Designing an antibody against a helix-turn-helix protein

The target is a helix-turn-helix domain-containing protein from Sphingomonadales.

Target sequence: MPSPNRTEHLRGQDRRPTVEPITMRVPDACRYLGIGRSTLYVLIAKGEVEIIKLGSSTLVLTASLRRLVDGRREPRGGLVEGDD

Starting antibody Fv, with heavy chain (HC) and light chain (LC) each numbered sequentially: VH: QVQLVQSGAEVKKPGASVKVSCKASGYTFTDHFMHWVRQAPGQGLEWMGTIYPEDGVTNYAQKFQGRVSMTRDTSTSTVYMELSSLRYEDTAVYYCARMLLTPLGDFPYTAVLALDYWGQGTLVTVSS VL: QSVLTQPASVSGSPGQSITISCTGTSSDVGNFDKVSWYQQHPGKAPKLMIYEVSKRPSGVSSRFSGSKSGNTASLTISGLQAEDEADYYCFSAGKSTPFVFGGGTKLTVL

Structure prediction before any mutation:
Amino acid sequence: MPSPNRTEHLRGQDRRPTVEPITMRVPDACRYLGIGRSTLYVLIAKGEVEIIKLGSSTLVLTASLRRLVDGRREPRGGLVEGDD
Amino acid sequence: QVQLVQSGAEVKKPGASVKVSCKASGYTFTDHFMHWVRQAPGQGLEWMGTIYPEDGVTNYAQKFQGRVSMTRDTSTSTVYMELSSLRYEDTAVYYCARMLLTPLGDFPYTAVLALDYWGQGTLVTVSS
Amino acid sequence: QSVLTQPASVSGSPGQSITISCTGTSSDVGNFDKVSWYQQHPGKAPKLMIYEVSKRPSGVSSRFSGSKSGNTASLTISGLQAEDEADYYCFSAGKSTPFVFGGGTKLTVL
């Protein structure tokens, strides 16, 4: 992929976003939310973030991170109903 | 069968430290959070903190920040709680308790705020 | 202090139904869809009676039931028996405190 600081000309670069992974490792989930590891584990322990166990690995469901964020968005011109 | 077996009673002087162990068996140790809860004589239950044994990440109640340390040894399926700078008011029964993590459908796990198995408790007495 | 308020005591006669409340009393109220309830007899570890508001673990009598309305969770014990005399605690998440127990309720069977 071209460098993000490079000026692109009008030739044939695909500008579509990359496919978001279905799961991510804990450090990536922290980066995705912009939070620390301890905070992420509190969210997991509260049942607000879902995980899977693959062998010894803990993987975070990306969709659960999106649901968490969507449930906290400010509404546009209407009443908020919680999303979980 | 899930079992949590704690270390025996301790008597400590003010200013000392105590380390309580909790050995888990009958389940995959790294799949569930382990919590520590204490109960002073005649008082209610007080949550102290939790550890995720797979990677050892901890969260502590604000009241205990700086005095409590929770660790684990995955080779022995054992969690530890160490409380330092002991005071007379730290006299309590200390419990370990497993928090249930249950699958939703085929793959995902979510925490259920259910402390489904408890250790027998460890009395720590702080006296001079 | 505790963001979950329980009555200090309740009492009932054998065969009656009683209800123990657990109320969120501040803006730091947790998720009441996740409340669990514990029974503790003197000198023993607590025992899980109800989780996720109304679910019973295996081995818990159907005389124990749970419900919620707004910021109040309730544990109901029907057909009260002498062995139900114990302390009862609710447990949930707080916003700033990750987890919290209610202050506890002593149930006396008269």

Every structure and outcome described here comes from a prediction model, and none is measured.

Q: With the starting design as the current lead, what does HC D31→Q + HC P108→Y do? D31 in CDR-H1 rests against target K53, and P108 in CDR-H3 against target L61.

A: Predicted affinity is about the same, so the lead stays. Both contacts survive and Y108 also reaches target I52, but nearby gains and losses may cancel: HC L104 meets target E50 while HC Y109 stops packing against target I51.

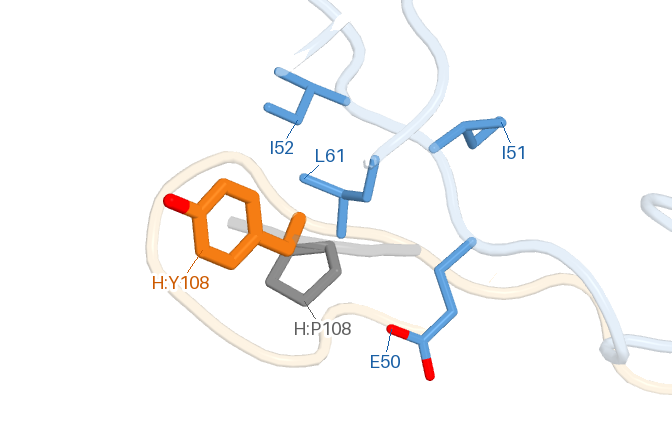
HC P108→Y near target E50, I51, I52 and L61, with the old side chain gray, the new one orange and the target blue. Each close-up shows one of several predicted models, with close polar atoms joined by dashes; the discussion ignores those that don't recur across predictions.

Q: HC L113 lies against target K46, and LC K34 grazes target K46 and G47. What follows from HC L113→F + LC K34→N?

A: Predicted affinity decreases sharply, and no reliable pose emerges. A rigid ring may crowd target K46, though either mutation could be responsible.

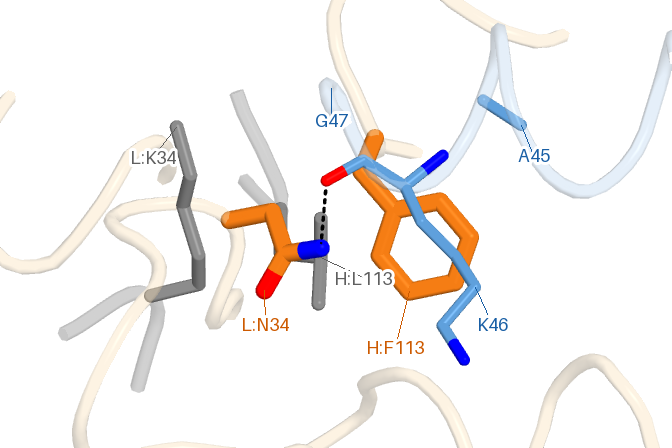
HC L113→F + LC K34→N beside target A45, K46 and G47.

Q: How does HC E54→Y + HC V57→Y fare in CDR-H2? E54 forms a salt bridge with target K53 and a hydrogen bond with target T58, while V57 touches target R37 and Y41.

A: Predicted affinity decreases, and the pose is uncertain. Removing an acid and adding two large rings plausibly suits this basic patch poorly.

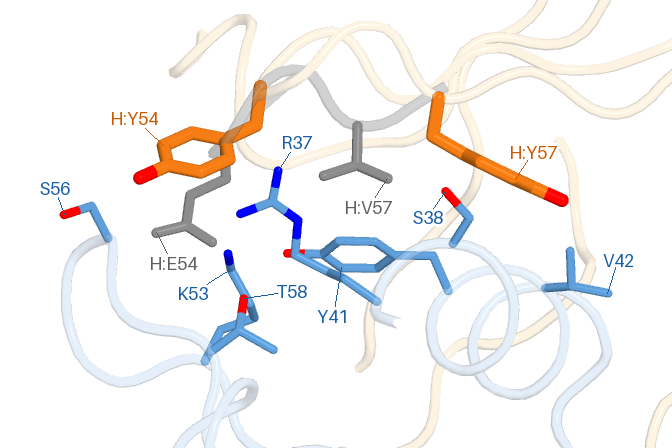
HC E54→Y + HC V57→Y around target R37, Y41, K53 and T58.

Q: What about HC F107→G + LC F99→I? F107 only brushes target I51 and I52, whereas F99 in CDR-L3 covers target A45 and K46.

A: Predicted affinity hardly moves, and neither mutation is kept. I99 holds the same partners, but the pose shifts, gaining a hydrogen bond to target S38 and losing one to target I51, perhaps an even trade.

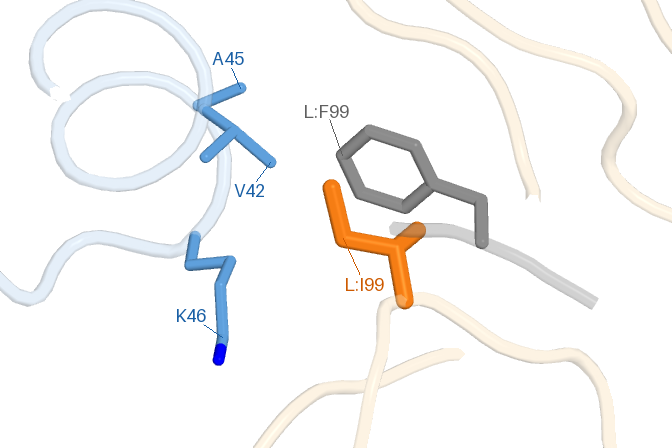
LC F99→I beside target V42, A45 and K46.

Q: What happens with HC L113→M alone, replacing the leucine that leans on target K46?

A: Predicted affinity increases, and this variant becomes the current lead. M113 still meets target K46, and the backbone of HC T58 gains a hydrogen bond to target S38. Flexible, unbranched methionine may fit better along the lysine's hydrocarbon stem.

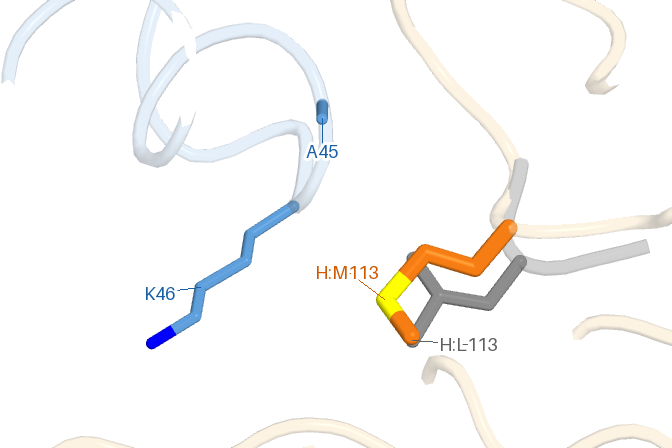
HC L113→M next to target A45 and K46.

Q: LC F99→Y adds a hydroxyl to the ring covering target A45 and K46. What is the effect?

A: There is a large decrease in predicted affinity, with no dependable pose. Burying a polar group against alanine may be costly, but there are no contacts to confirm this.

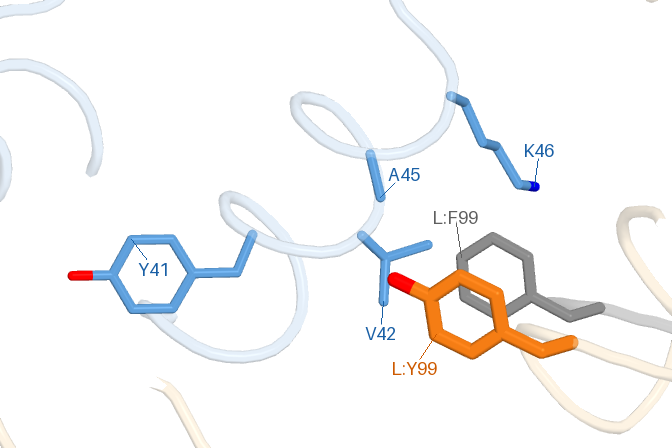
LC F99→Y near target Y41, V42, A45 and K46.

Q: In the current lead, HC P108 touches target E50 and L61, and LC K34 skims target K46 and G47. What does HC P108→L + LC K34→R bring?

A: Predicted affinity increases, and both mutations join the lead. L108 lies against target L61, a natural hydrophobic pairing. R34 forms a salt bridge with target E48, although it also nears the like charge of target K46. Elsewhere, HC Y52 and E54 add contacts with target T58. Either mutation could supply the gain.

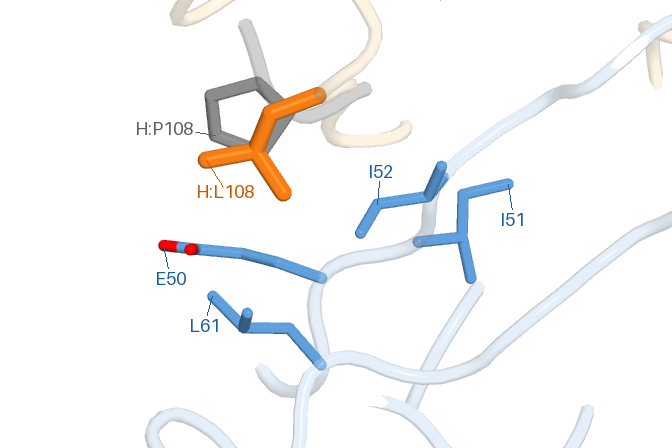
HC P108→L near target E50, I51, I52 and L61.

Q: HC A111 and LC F99 both sit against target A45. How does HC A111→Q + LC F99→I turn out?

A: Predicted affinity decreases steeply, and the antibody cannot be placed with confidence. Since LC I99 is tolerated in an earlier pair, the likelier cause is glutamine overfilling the space of a methyl group.

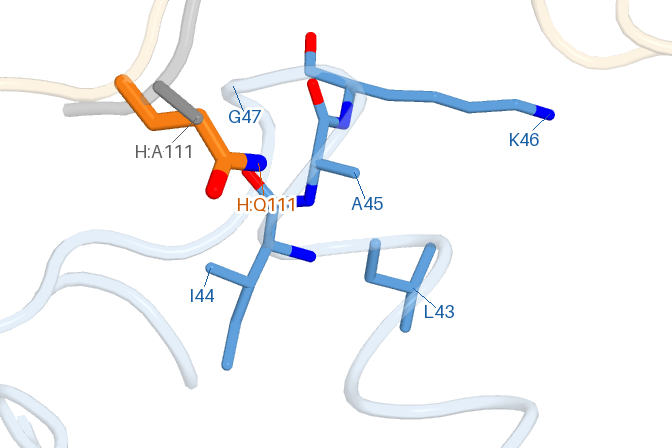
HC A111→Q laid onto the earlier design's pose, near target I44, A45 and K46.

Q: What comes of HC M99→Q + HC T110→I? M99 contacts target A45, and T110 now only grazes target G47 and E50.

A: Predicted affinity increases, making this the current lead. Q99 keeps the contact with target A45 and adds a hydrogen bond to its backbone, while I110 settles against target G47. Alanine and glycine leave their backbone accessible, which may reward both an amide partner and a nonpolar cover, though the two contributions cannot be separated.

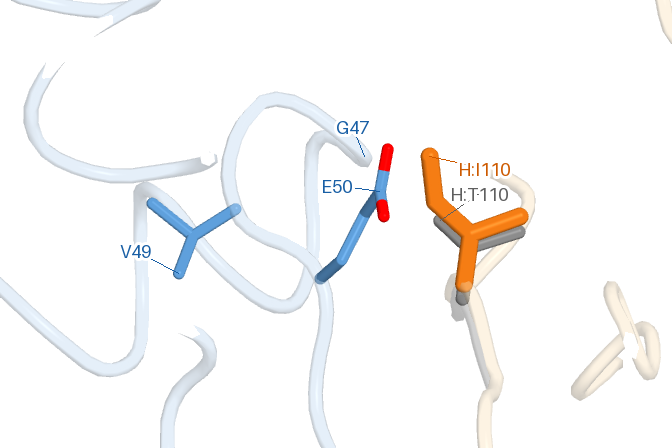
HC T110→I beside target G47, V49 and E50.

Q: HC F107 now pairs backbone to backbone with target K53 and touches target L54. HC Y109 pairs likewise with target I51 and lies along target K53. What does HC F107→Y + HC Y109→E do?

A: Predicted affinity decreases greatly. E109 keeps its position's contacts, but Y107 trades its backbone bond and target L54 for target I52, and LC R34 loses a hydrogen bond to target K46. Poorer seating of CDR-H3 along the target strand, from either mutation, is a possible cause.

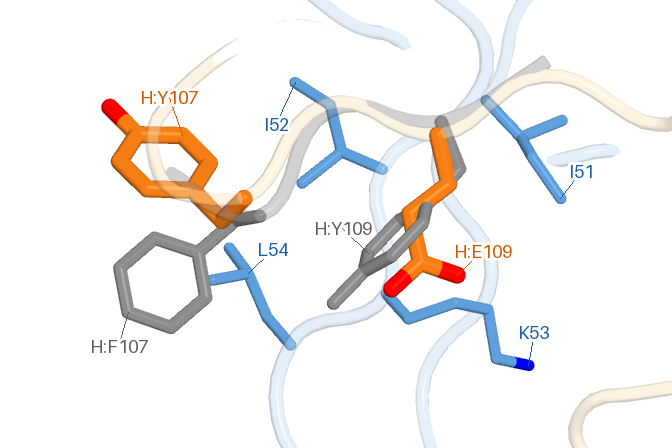
HC F107→Y + HC Y109→E along target I51, I52, K53 and L54.

Q: And HC F107→L alone, at that same contact with target K53 and L54?

A: Predicted affinity is essentially unchanged, and the lead keeps F107. Leucine preserves both the backbone bond and the packing, suggesting that an aromatic ring is unnecessary here.

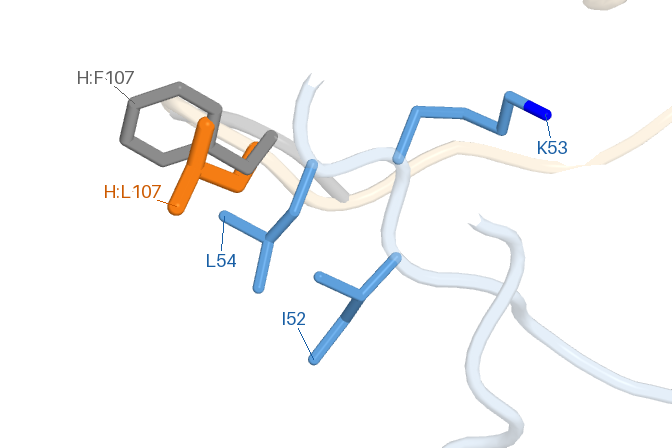
HC F107→L beside target I52, K53 and L54.

Q: LC R34 touches target K46 and E48, with a hydrogen bond to the former's backbone and a salt bridge to the latter. What happens with LC R34→G?

A: Predicted affinity stays level, and R34 remains in the lead. Glycine makes no lasting contact, so the contacts do not explain the result. Perhaps arginine's bonds barely repay the cost of shedding water.

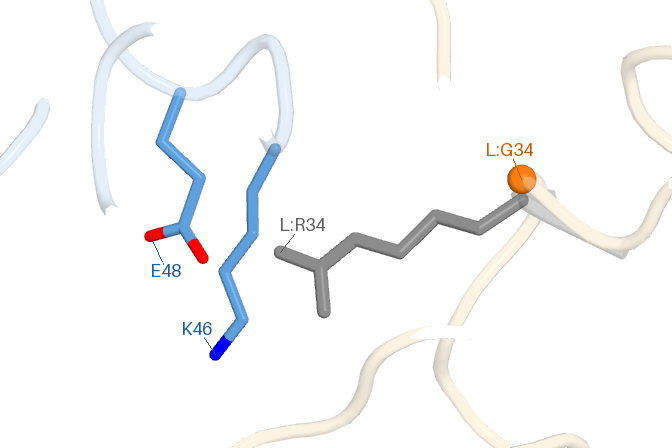
LC R34→G near target K46 and E48.

Q: How does HC Y52→F + LC F99→Y compare? Y52 rests on target Y41 and hydrogen-bonds to target K53 and T58, while F99 touches target A45.

A: Predicted affinity decreases. Both rings keep their packing, but F52 loses the hydrogen bonds. The missing hydroxyl may matter, although LC Y99, unfavorable alone earlier, could also explain the loss.

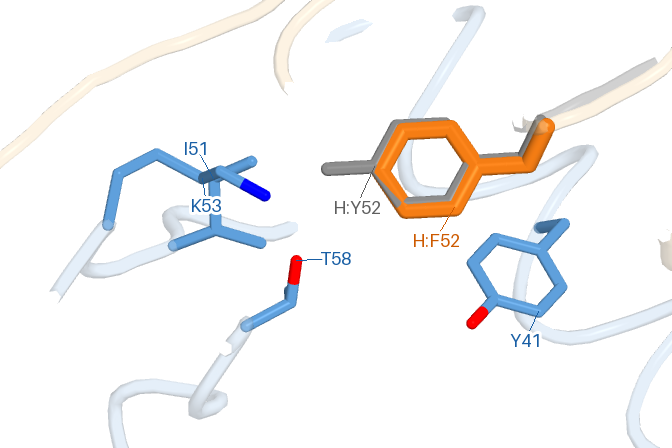
HC Y52→F among target Y41, I51, K53 and T58.

Q: HC Y52→G + HC A111→T changes that same tyrosine and the alanine facing target A45. What results?

A: The decrease in predicted affinity is large. G52 has no stable contact, T111 still meets target A45, and LC R34 loses its bond to target K46. Losing the tyrosine's ring and hydroxyl probably hurts, and branched threonine may add crowding.

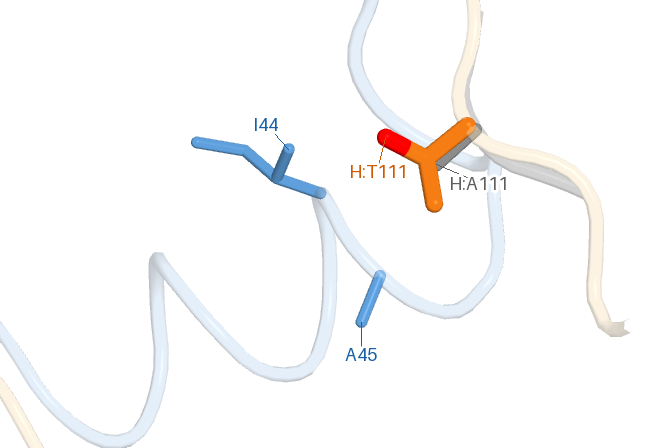
HC A111→T next to target I44 and A45.

Q: What of HC T30→I + HC A111→D? T30 scarcely reaches target K53 and S56, while A111 sits against target A45.

A: Predicted affinity decreases sharply, leaving no trustworthy pose. Burying a charge against target A45 seems the likelier problem, though it is not tested alone.

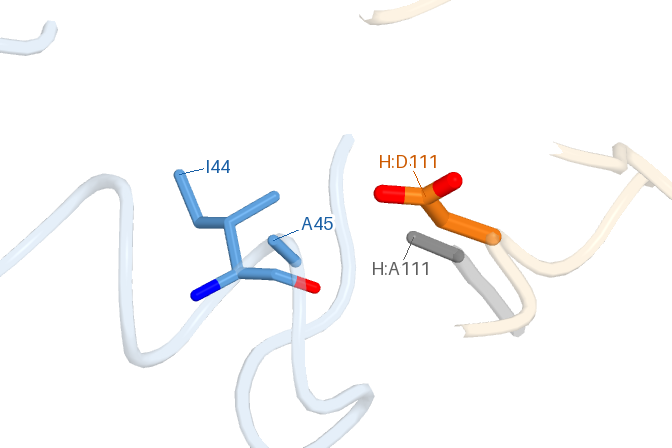
HC A111→D laid onto the earlier design's pose, beside target I44 and A45.

Q: HC Q99 bonds to the backbone of target A45, and LC R34 engages target K46 and E48. What does HC Q99→K + LC R34→P do?

A: Predicted affinity decreases by a wide margin. K99 touches target A45 without the hydrogen bond, P34 has no steady partner, and LC D33 approaches the like charge of target E48. Since glycine is tolerated at LC 34, a buried lysine or a loop distorted by proline is a better explanation than the missing arginine.

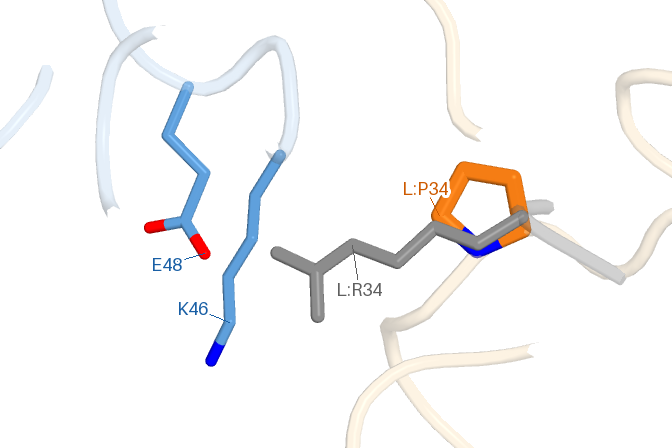
LC R34→P near target K46 and E48.

Q: HC V112 lightly brushes target A45, as LC S26 does target E81. How does HC V112→I + LC S26→Q fare?

A: Predicted affinity is much the same, and the lead stands. Neither new residue holds a contact, so both positions appear peripheral.

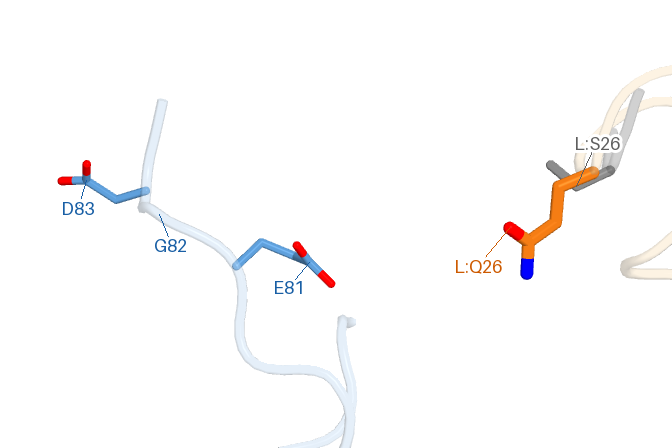
LC S26→Q near target E81, G82 and D83.

The best design overall carries HC M99→Q + HC P108→L + HC T110→I + HC L113→M + LC K34→R. Its predicted affinity is far above the starting design's, and its interface is modelled with confidence.

Final sequence: VH: QVQLVQSGAEVKKPGASVKVSCKASGYTFTDHFMHWVRQAPGQGLEWMGTIYPEDGVTNYAQKFQGRVSMTRDTSTSTVYMELSSLRYEDTAVYYCARQLLTPLGDFLYIAVMALDYWGQGTLVTVSS VL: QSVLTQPASVSGSPGQSITISCTGTSSDVGNFDRVSWYQQHPGKAPKLMIYEVSKRPSGVSSRFSGSKSGNTASLTISGLQAEDEADYYCFSAGKSTPFVFGGGTKLTVL

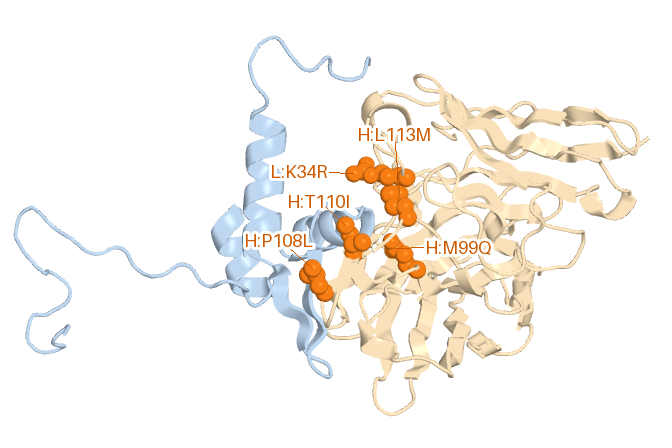
The whole final complex, with the target pale blue, the binder pale orange and side chains that differ from the start as orange spheres.

The predictions favor a binder that holds both the target helix from R37 to K46 and the neighboring strands. At one end of the helix, HC F33, Y52 and V57 surround target Y41, and acidic HC D55 pairs with target R37. Tyrosine at HC 52 and glutamate at HC 54 supply hydrogen bonds to target T58. Around target A45 to G47, the favored set is an amide at HC 99, isoleucine at HC 110, a small alanine at HC 111, flexible methionine at HC 113 and a nonpolar side chain at LC 99. Only methionine's predicted benefit is shown in isolation.

Along the strands, the predictions favor backbone pairing of HC 107 and 109 with target K53 and I51, and hydrophobic side chains at HC 107 and 108 against target L54 and L61. The salt bridge from LC 34 appears optional. They disfavor tyrosine at LC 99 and, on the evidence of paired mutations, larger or charged residues at HC 111, lysine at HC 99, phenylalanine at HC 113, proline at LC 34, rings at HC 54 and 57, more polar residues at HC 107 and 109, and loss of HC Y52.